Scientist: The target is the RNA-binding protein Hfq from Clostridioides difficile.

Target sequence: MKNTVLNLQDLFLNNARKERIPVTIYLVNGVQVKGLVKGFDSYIILIEGDNRQQNMIYKHAVSTIQPGKYINLTNQNQNNNNNNNR

Starting nanobody: EVQLVESGGGLVQPGRSLTLSCAASGFTIRGIIMGWYRQAPGKQRELVAAIFRRFPVYADSVKGRFTISRDNAKNSIYLQMNSLRPEDTALYYCAKLRPPPHVNLSSKNVDYWGQGTQVTVSS

Backbone model:
């Protein structure tokens, strides 16, 4: 019962970070930010783009986060952040 | 009206520590990305560290040695610099970055700069 609610955004972000899968983040104002997820917390996503430019993106300004290519989660990866919390 | 006043620079030997302080006035730092940048002679200003709330970011060259922090009550940020090296010699600037929705942390997106405080690491 308690584990039926997952934070899918954080699961997605952590997977993209660990697998170094590029993402495109669409903001509510129409701006797009592309790059690798370097870290995140409850408020912020850190994205490293071209030429190692770093962007701090507010989570509540995010409309959509899309992988740059297909994310290899077809087997429904069951990793959760608490098991890998270090 | 917006002012950023750095302090704490000086001359130190390699391996020693310094703490830089930056007092902000004219705005509250809460909800703002604040940063430390540095400029060595003949070089461009480069990011050292930035912070939003409790989320810090560091340049690779200082990770593990420097710690950025903030104190909203004092409207200030700090940079603890440990294990200082001669290549850390630079003029260190406090910076207020441009407001959201996202912030590129290059020096070109700094909204306001402080006047800088000199850090010199030499034996």

All structures and binding outcomes here are computed, not measured.

Numbering each chain sequentially, what would you expect the binder swap I33V, in CDR1, to do to binding?

Colleague: Probably nothing. Binder I33 rests against target M56, and valine, one carbon smaller, touches both M56 and Y58. Other contacts shift without a clear net gain, so the starting design remains our baseline.

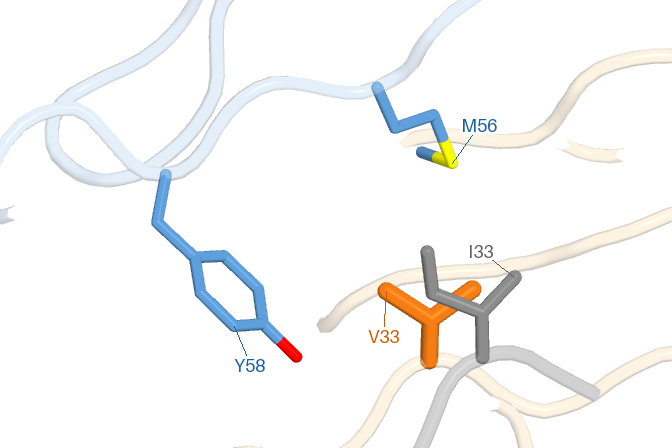
I33V beside target M56 and Y58, with the old side chain gray, the new one orange and target residues blue. Here and below, any dashes link polar atoms that lie close in one sampled model; the text goes by what most predictions agree on, which may be fewer bonds.

Scientist: How would you classify F52H+P100L, in CDR2 and CDR3 respectively: enhancing, neutral or detrimental?

Colleague: Enhancing, by a large predicted margin. Binder F52 lies against target I44, M56 and Y58. Histidine keeps all three and adds Y43, perhaps because a smaller, polar ring suits a site bordered by tyrosines. Binder L100 only grazes target Y58, which the proline rested on. This mutant alone cannot divide the credit, and both swaps enter the baseline.

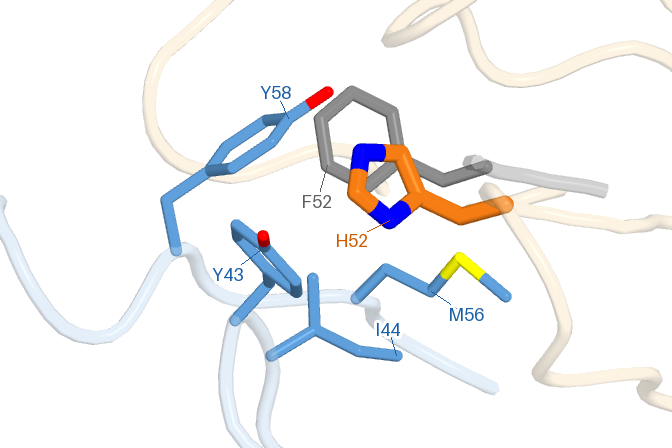
F52H with target Y43, I44, M56 and Y58.

Scientist: After H102V in CDR3, does the binder hold the target more or less avidly?

Colleague: Slightly more avidly, the prediction suggests. Valine keeps histidine's contacts with target L27, V33, N55 and I57, though it gives up a hydrogen bond to N55. This mostly greasy patch may prefer a compact nonpolar side chain. V102 is carried forward.

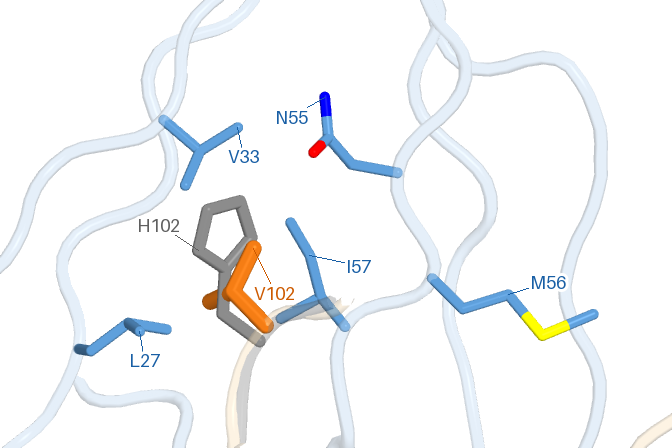
H102V with target L27, V33, N55, M56 and I57.

Scientist: In your opinion, does the CDR2 mutant R53L bind more poorly than the baseline, more strongly or comparably?

Colleague: More poorly, as modelled, so R53 stays. Both side chains lean on target Y43, but with leucine the neighbouring binder H52 loses touch with that tyrosine. Arginine's flat, charged tip can interact favorably with aromatic rings, which may be what leucine lacks.

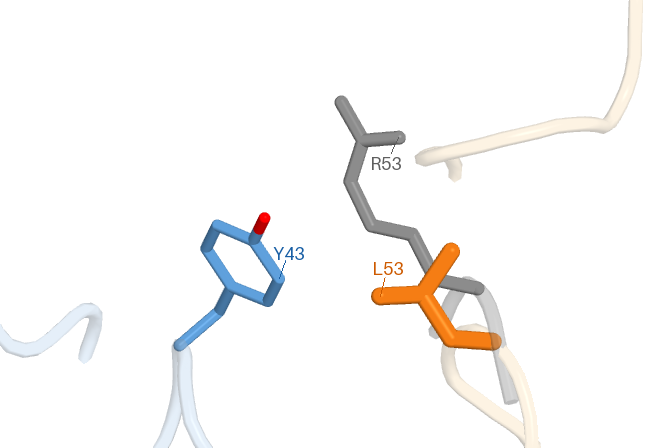
R53L beside target Y43.

Scientist: Imagine a binder differing from the baseline only by L100V. How would its affinity compare?

Colleague: Its predicted affinity is slightly higher, and V100 joins the baseline. Either residue merely brushes target Y58, while binder P101 gains a contact with target A61. Any benefit may therefore come indirectly, through how CDR3 sits.

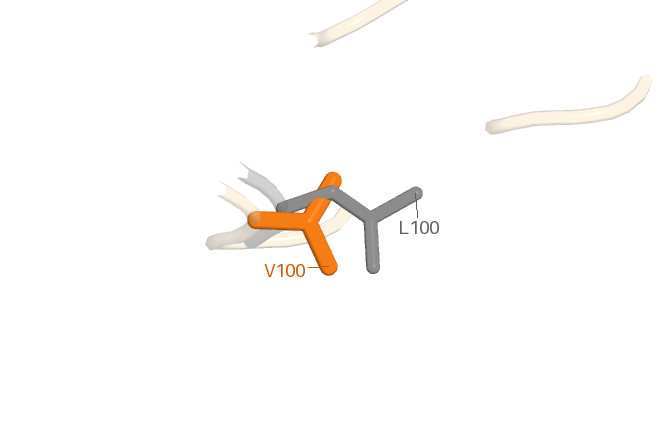
L100V, with no target residue near enough to draw.

Scientist: Where does F55Y+V102M belong: stronger binder, weaker binder or no change?

Colleague: Weaker binder, by prediction, and neither swap is kept. In CDR2, tyrosine covers the same target residues as binder F55: G39, F40, D41, I44, L46 and M56. In CDR3, methionine loses valine's contact with target L27. Burying a hydroxyl could be costly, or the long, flexible methionine could fit less neatly, but their effects cannot be separated here.

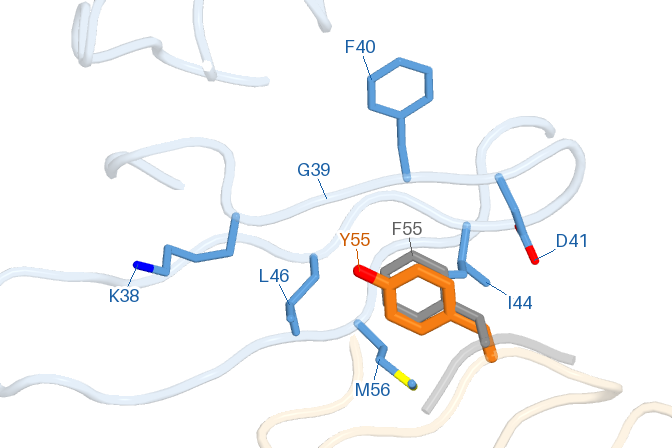
F55Y with target K38, G39, F40, D41, I44, L46 and M56.

Scientist: What would you expect H52T to do to binding strength, if anything?

Colleague: Probably weaken it greatly. Binder H52 touches target Y43, I44, M56 and Y58, whereas the threonine mutant cannot be placed reliably on the target, leaving no new contacts to interpret. A short, branched side chain may be unable to stand in for the ring. The baseline keeps H52.

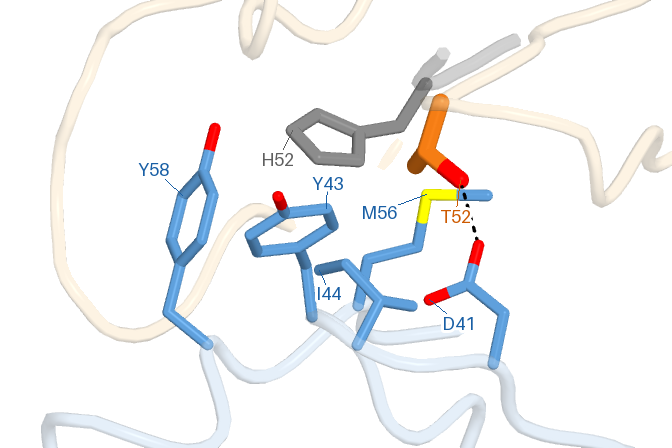
H52T with target D41, Y43, I44, M56 and Y58.

Scientist: Is H52I enhancing, neutral or detrimental to affinity?

Colleague: Strongly detrimental in the prediction, so it is dropped. Isoleucine still reaches target Y43, I44 and Y58 but misses M56, and binder L105 no longer nestles against target Q54. Since both a polar and a greasy branched residue fare badly, I infer that a flat ring matters here.

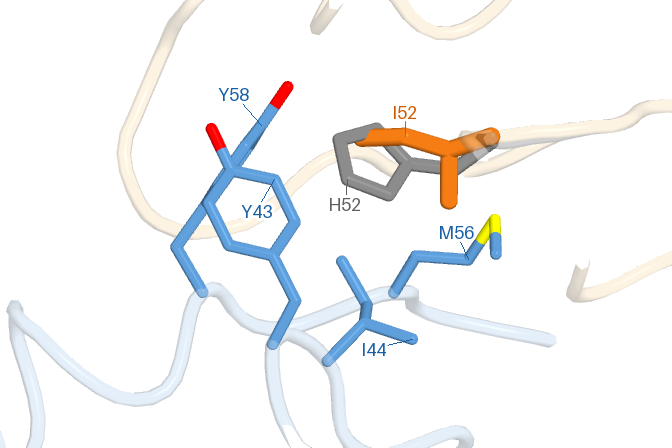
H52I with target Y43, I44, M56 and Y58.

Scientist: With S107T in CDR3, is binding more or less avid?

Colleague: A little more avid, as computed, and T107 goes into the baseline. Neither serine nor threonine makes a lasting contact with the target, so the contacts don't explain the gain.

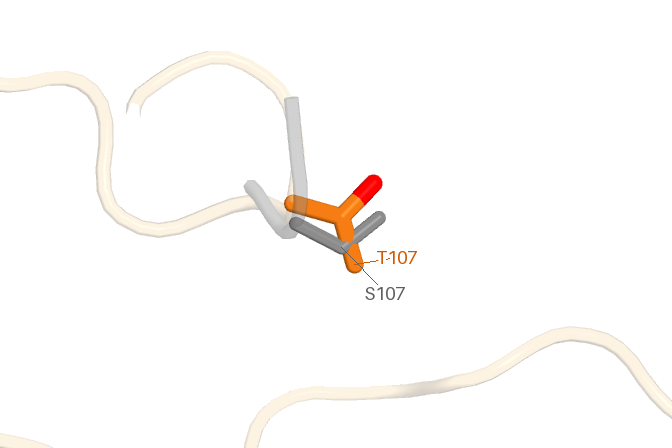
S107T, with no target residue near enough to draw.

Scientist: What is your view of R53W: poorer binding than the baseline, stronger or comparable?

Colleague: Poorer binding is predicted, and the baseline stands. Tryptophan lies against target Y43 as arginine does, while binder I33 loses a contact with target Y58. As with leucine, touching Y43 seems insufficient, and arginine's charge or flexibility may matter.

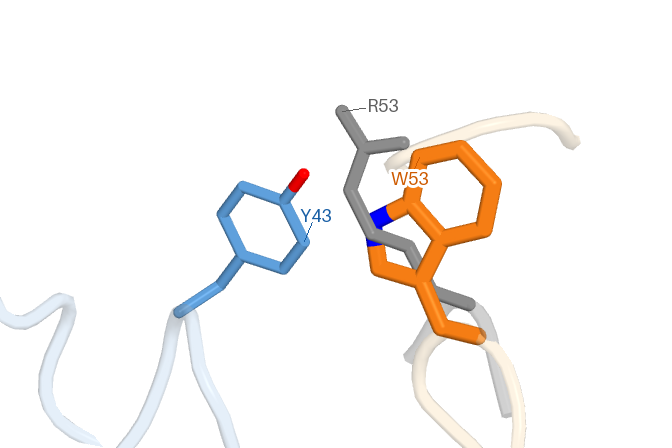
R53W beside target Y43.

Scientist: Suppose the only change to the baseline is H52F, restoring the starting residue. How would affinity compare?

Colleague: It is expected to be lower, so H52 remains. Phenylalanine holds on to target I44 and Y58 but loses Y43 and M56. This isolates position 52 and supports a contribution from histidine to the earlier double swap. Phenylalanine also costs less than threonine or isoleucine, consistent with a preference for rings.

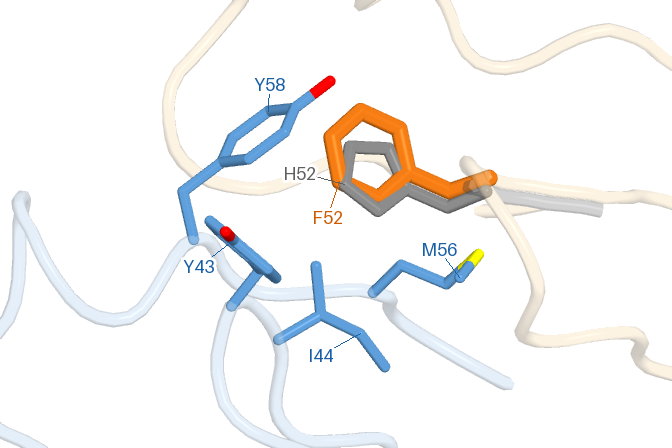
H52F with target Y43, I44, M56 and Y58.

Scientist: How would you sort F55L+N104S: stronger, weaker or no change?

Colleague: No appreciable change in predicted binding, and neither swap is adopted. Leucine retains only target G39, F40 and I44 from the patch under binder F55. In CDR3, serine keeps N104's hydrogen bond to target Q53 but loses the one to N55. Among other shifts, binder H52 gains a hydrogen bond to target D41, and binder K63 approaches the similarly charged target R52. Gains and losses may roughly cancel.

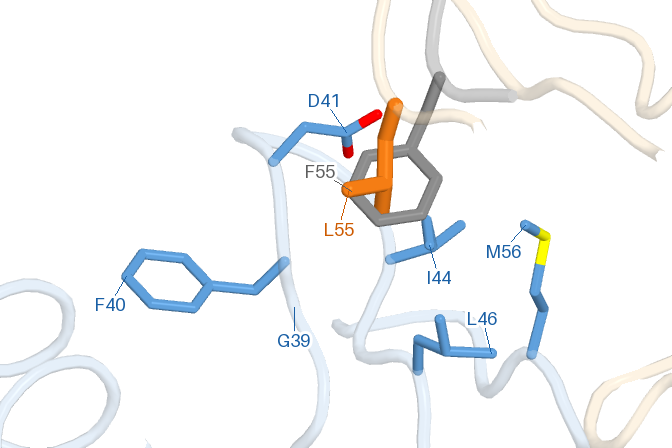
F55L with target G39, F40, D41, I44, L46 and M56.

Scientist: What would you expect from R53L now that the baseline carries V100 and T107?

Colleague: Probably weaker binding again, so arginine is retained. Leucine keeps the contact with target Y43, but binder H52 parts from target Y43 and Y58, and binder F55 from target F40. A new hydrogen bond from H52 to target D41 apparently doesn't compensate. Arginine may help position its CDR2 neighbours.

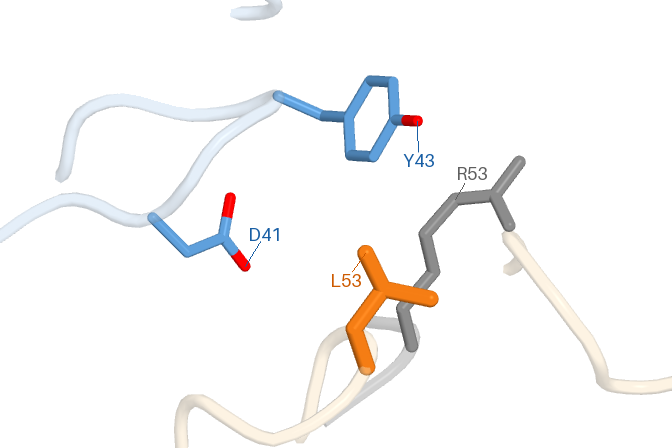
R53L with target D41 and Y43.

Scientist: How would you classify V100L+S106G, both in CDR3: enhancing, neutral or detrimental?

Colleague: Enhancing, according to the prediction, and both join the baseline. Binder position 100 still only skims target Y58, and neither residue at 106 has a steady target partner, so the contacts offer no explanation. Glycine might let the loop bend more comfortably. Leucine's slight disadvantage earlier makes that tempting, but S106G is never tried alone.

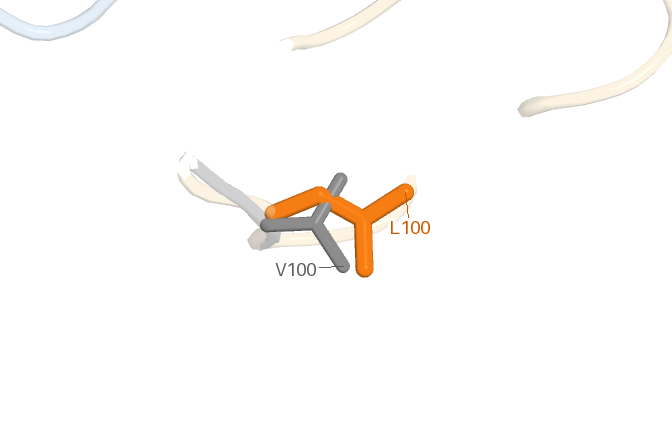
V100L, with no target residue near enough to draw.

Scientist: After F55H, does the binder bind more or less avidly?

Colleague: Far less avidly, the prediction suggests, so F55 stays. In the baseline it spans target G39, F40, D41, I44, L46, M56 and N85, while the histidine mutant yields no trustworthy bound arrangement. This largely hydrophobic patch may disfavor polar rings. That fits the tyrosine and leucine mutants too, though each carries a second swap.

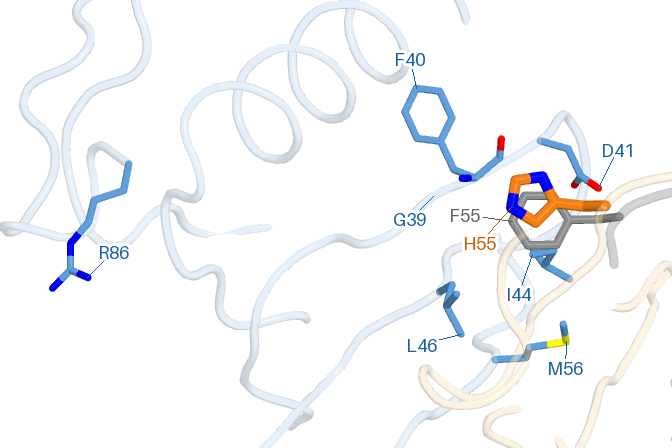
F55H with target G39, F40, D41, I44, L46, M56 and R86.

Scientist: Which design comes out best overall?

Colleague: The one carrying F52H+P100L+H102V+S106G+S107T. It is predicted to bind far better than the start, with a confidently modelled interface.

Final sequence: EVQLVESGGGLVQPGRSLTLSCAASGFTIRGIIMGWYRQAPGKQRELVAAIHRRFPVYADSVKGRFTISRDNAKNSIYLQMNSLRPEDTALYYCAKLRPLPVVNLGTKNVDYWGQGTQVTVSS

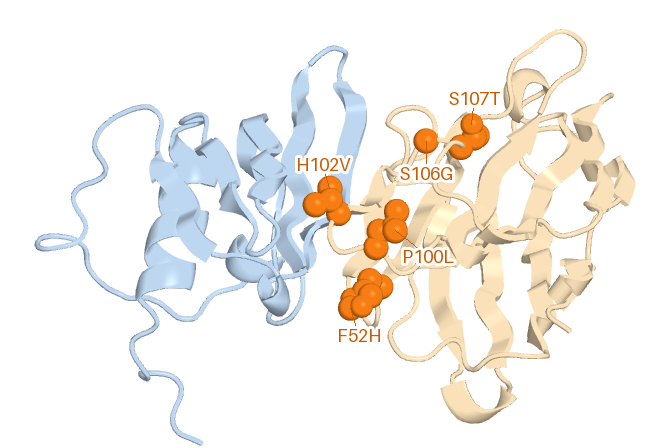
The final complex, with the target pale blue, the binder pale orange and side chains that differ from the start as orange spheres.

Scientist: So what does this target want from a binder?

Colleague: The predictions favor a CDR2 with histidine at 52 against target Y43, I44, M56 and Y58, arginine at 53 beside target Y43, and a nonpolar residue such as phenylalanine at 55. Binder I33 and V57 add hydrophobic cover around target M56.

In CDR3, they slightly favor valine over histidine at 102, against target L27, V33 and I57. Binder P101, V103 and L105 form backbone hydrogen bonds with target Y58, M56 and Q54, respectively, along a strand. Binder N104 bonds to target N55, and framework D60 forms a salt bridge with target R52, though no swap isolates these interactions. Changes at binder 100, 106 and 107 may help despite little direct contact.

They argue against threonine, isoleucine or phenylalanine at 52, leucine or tryptophan at 53, histidine at 55, and the pairing F55Y+V102M. Histidine is thus the best residue tried at 52 and the worst at 55, suggesting that each ring must suit the polarity of its own patch.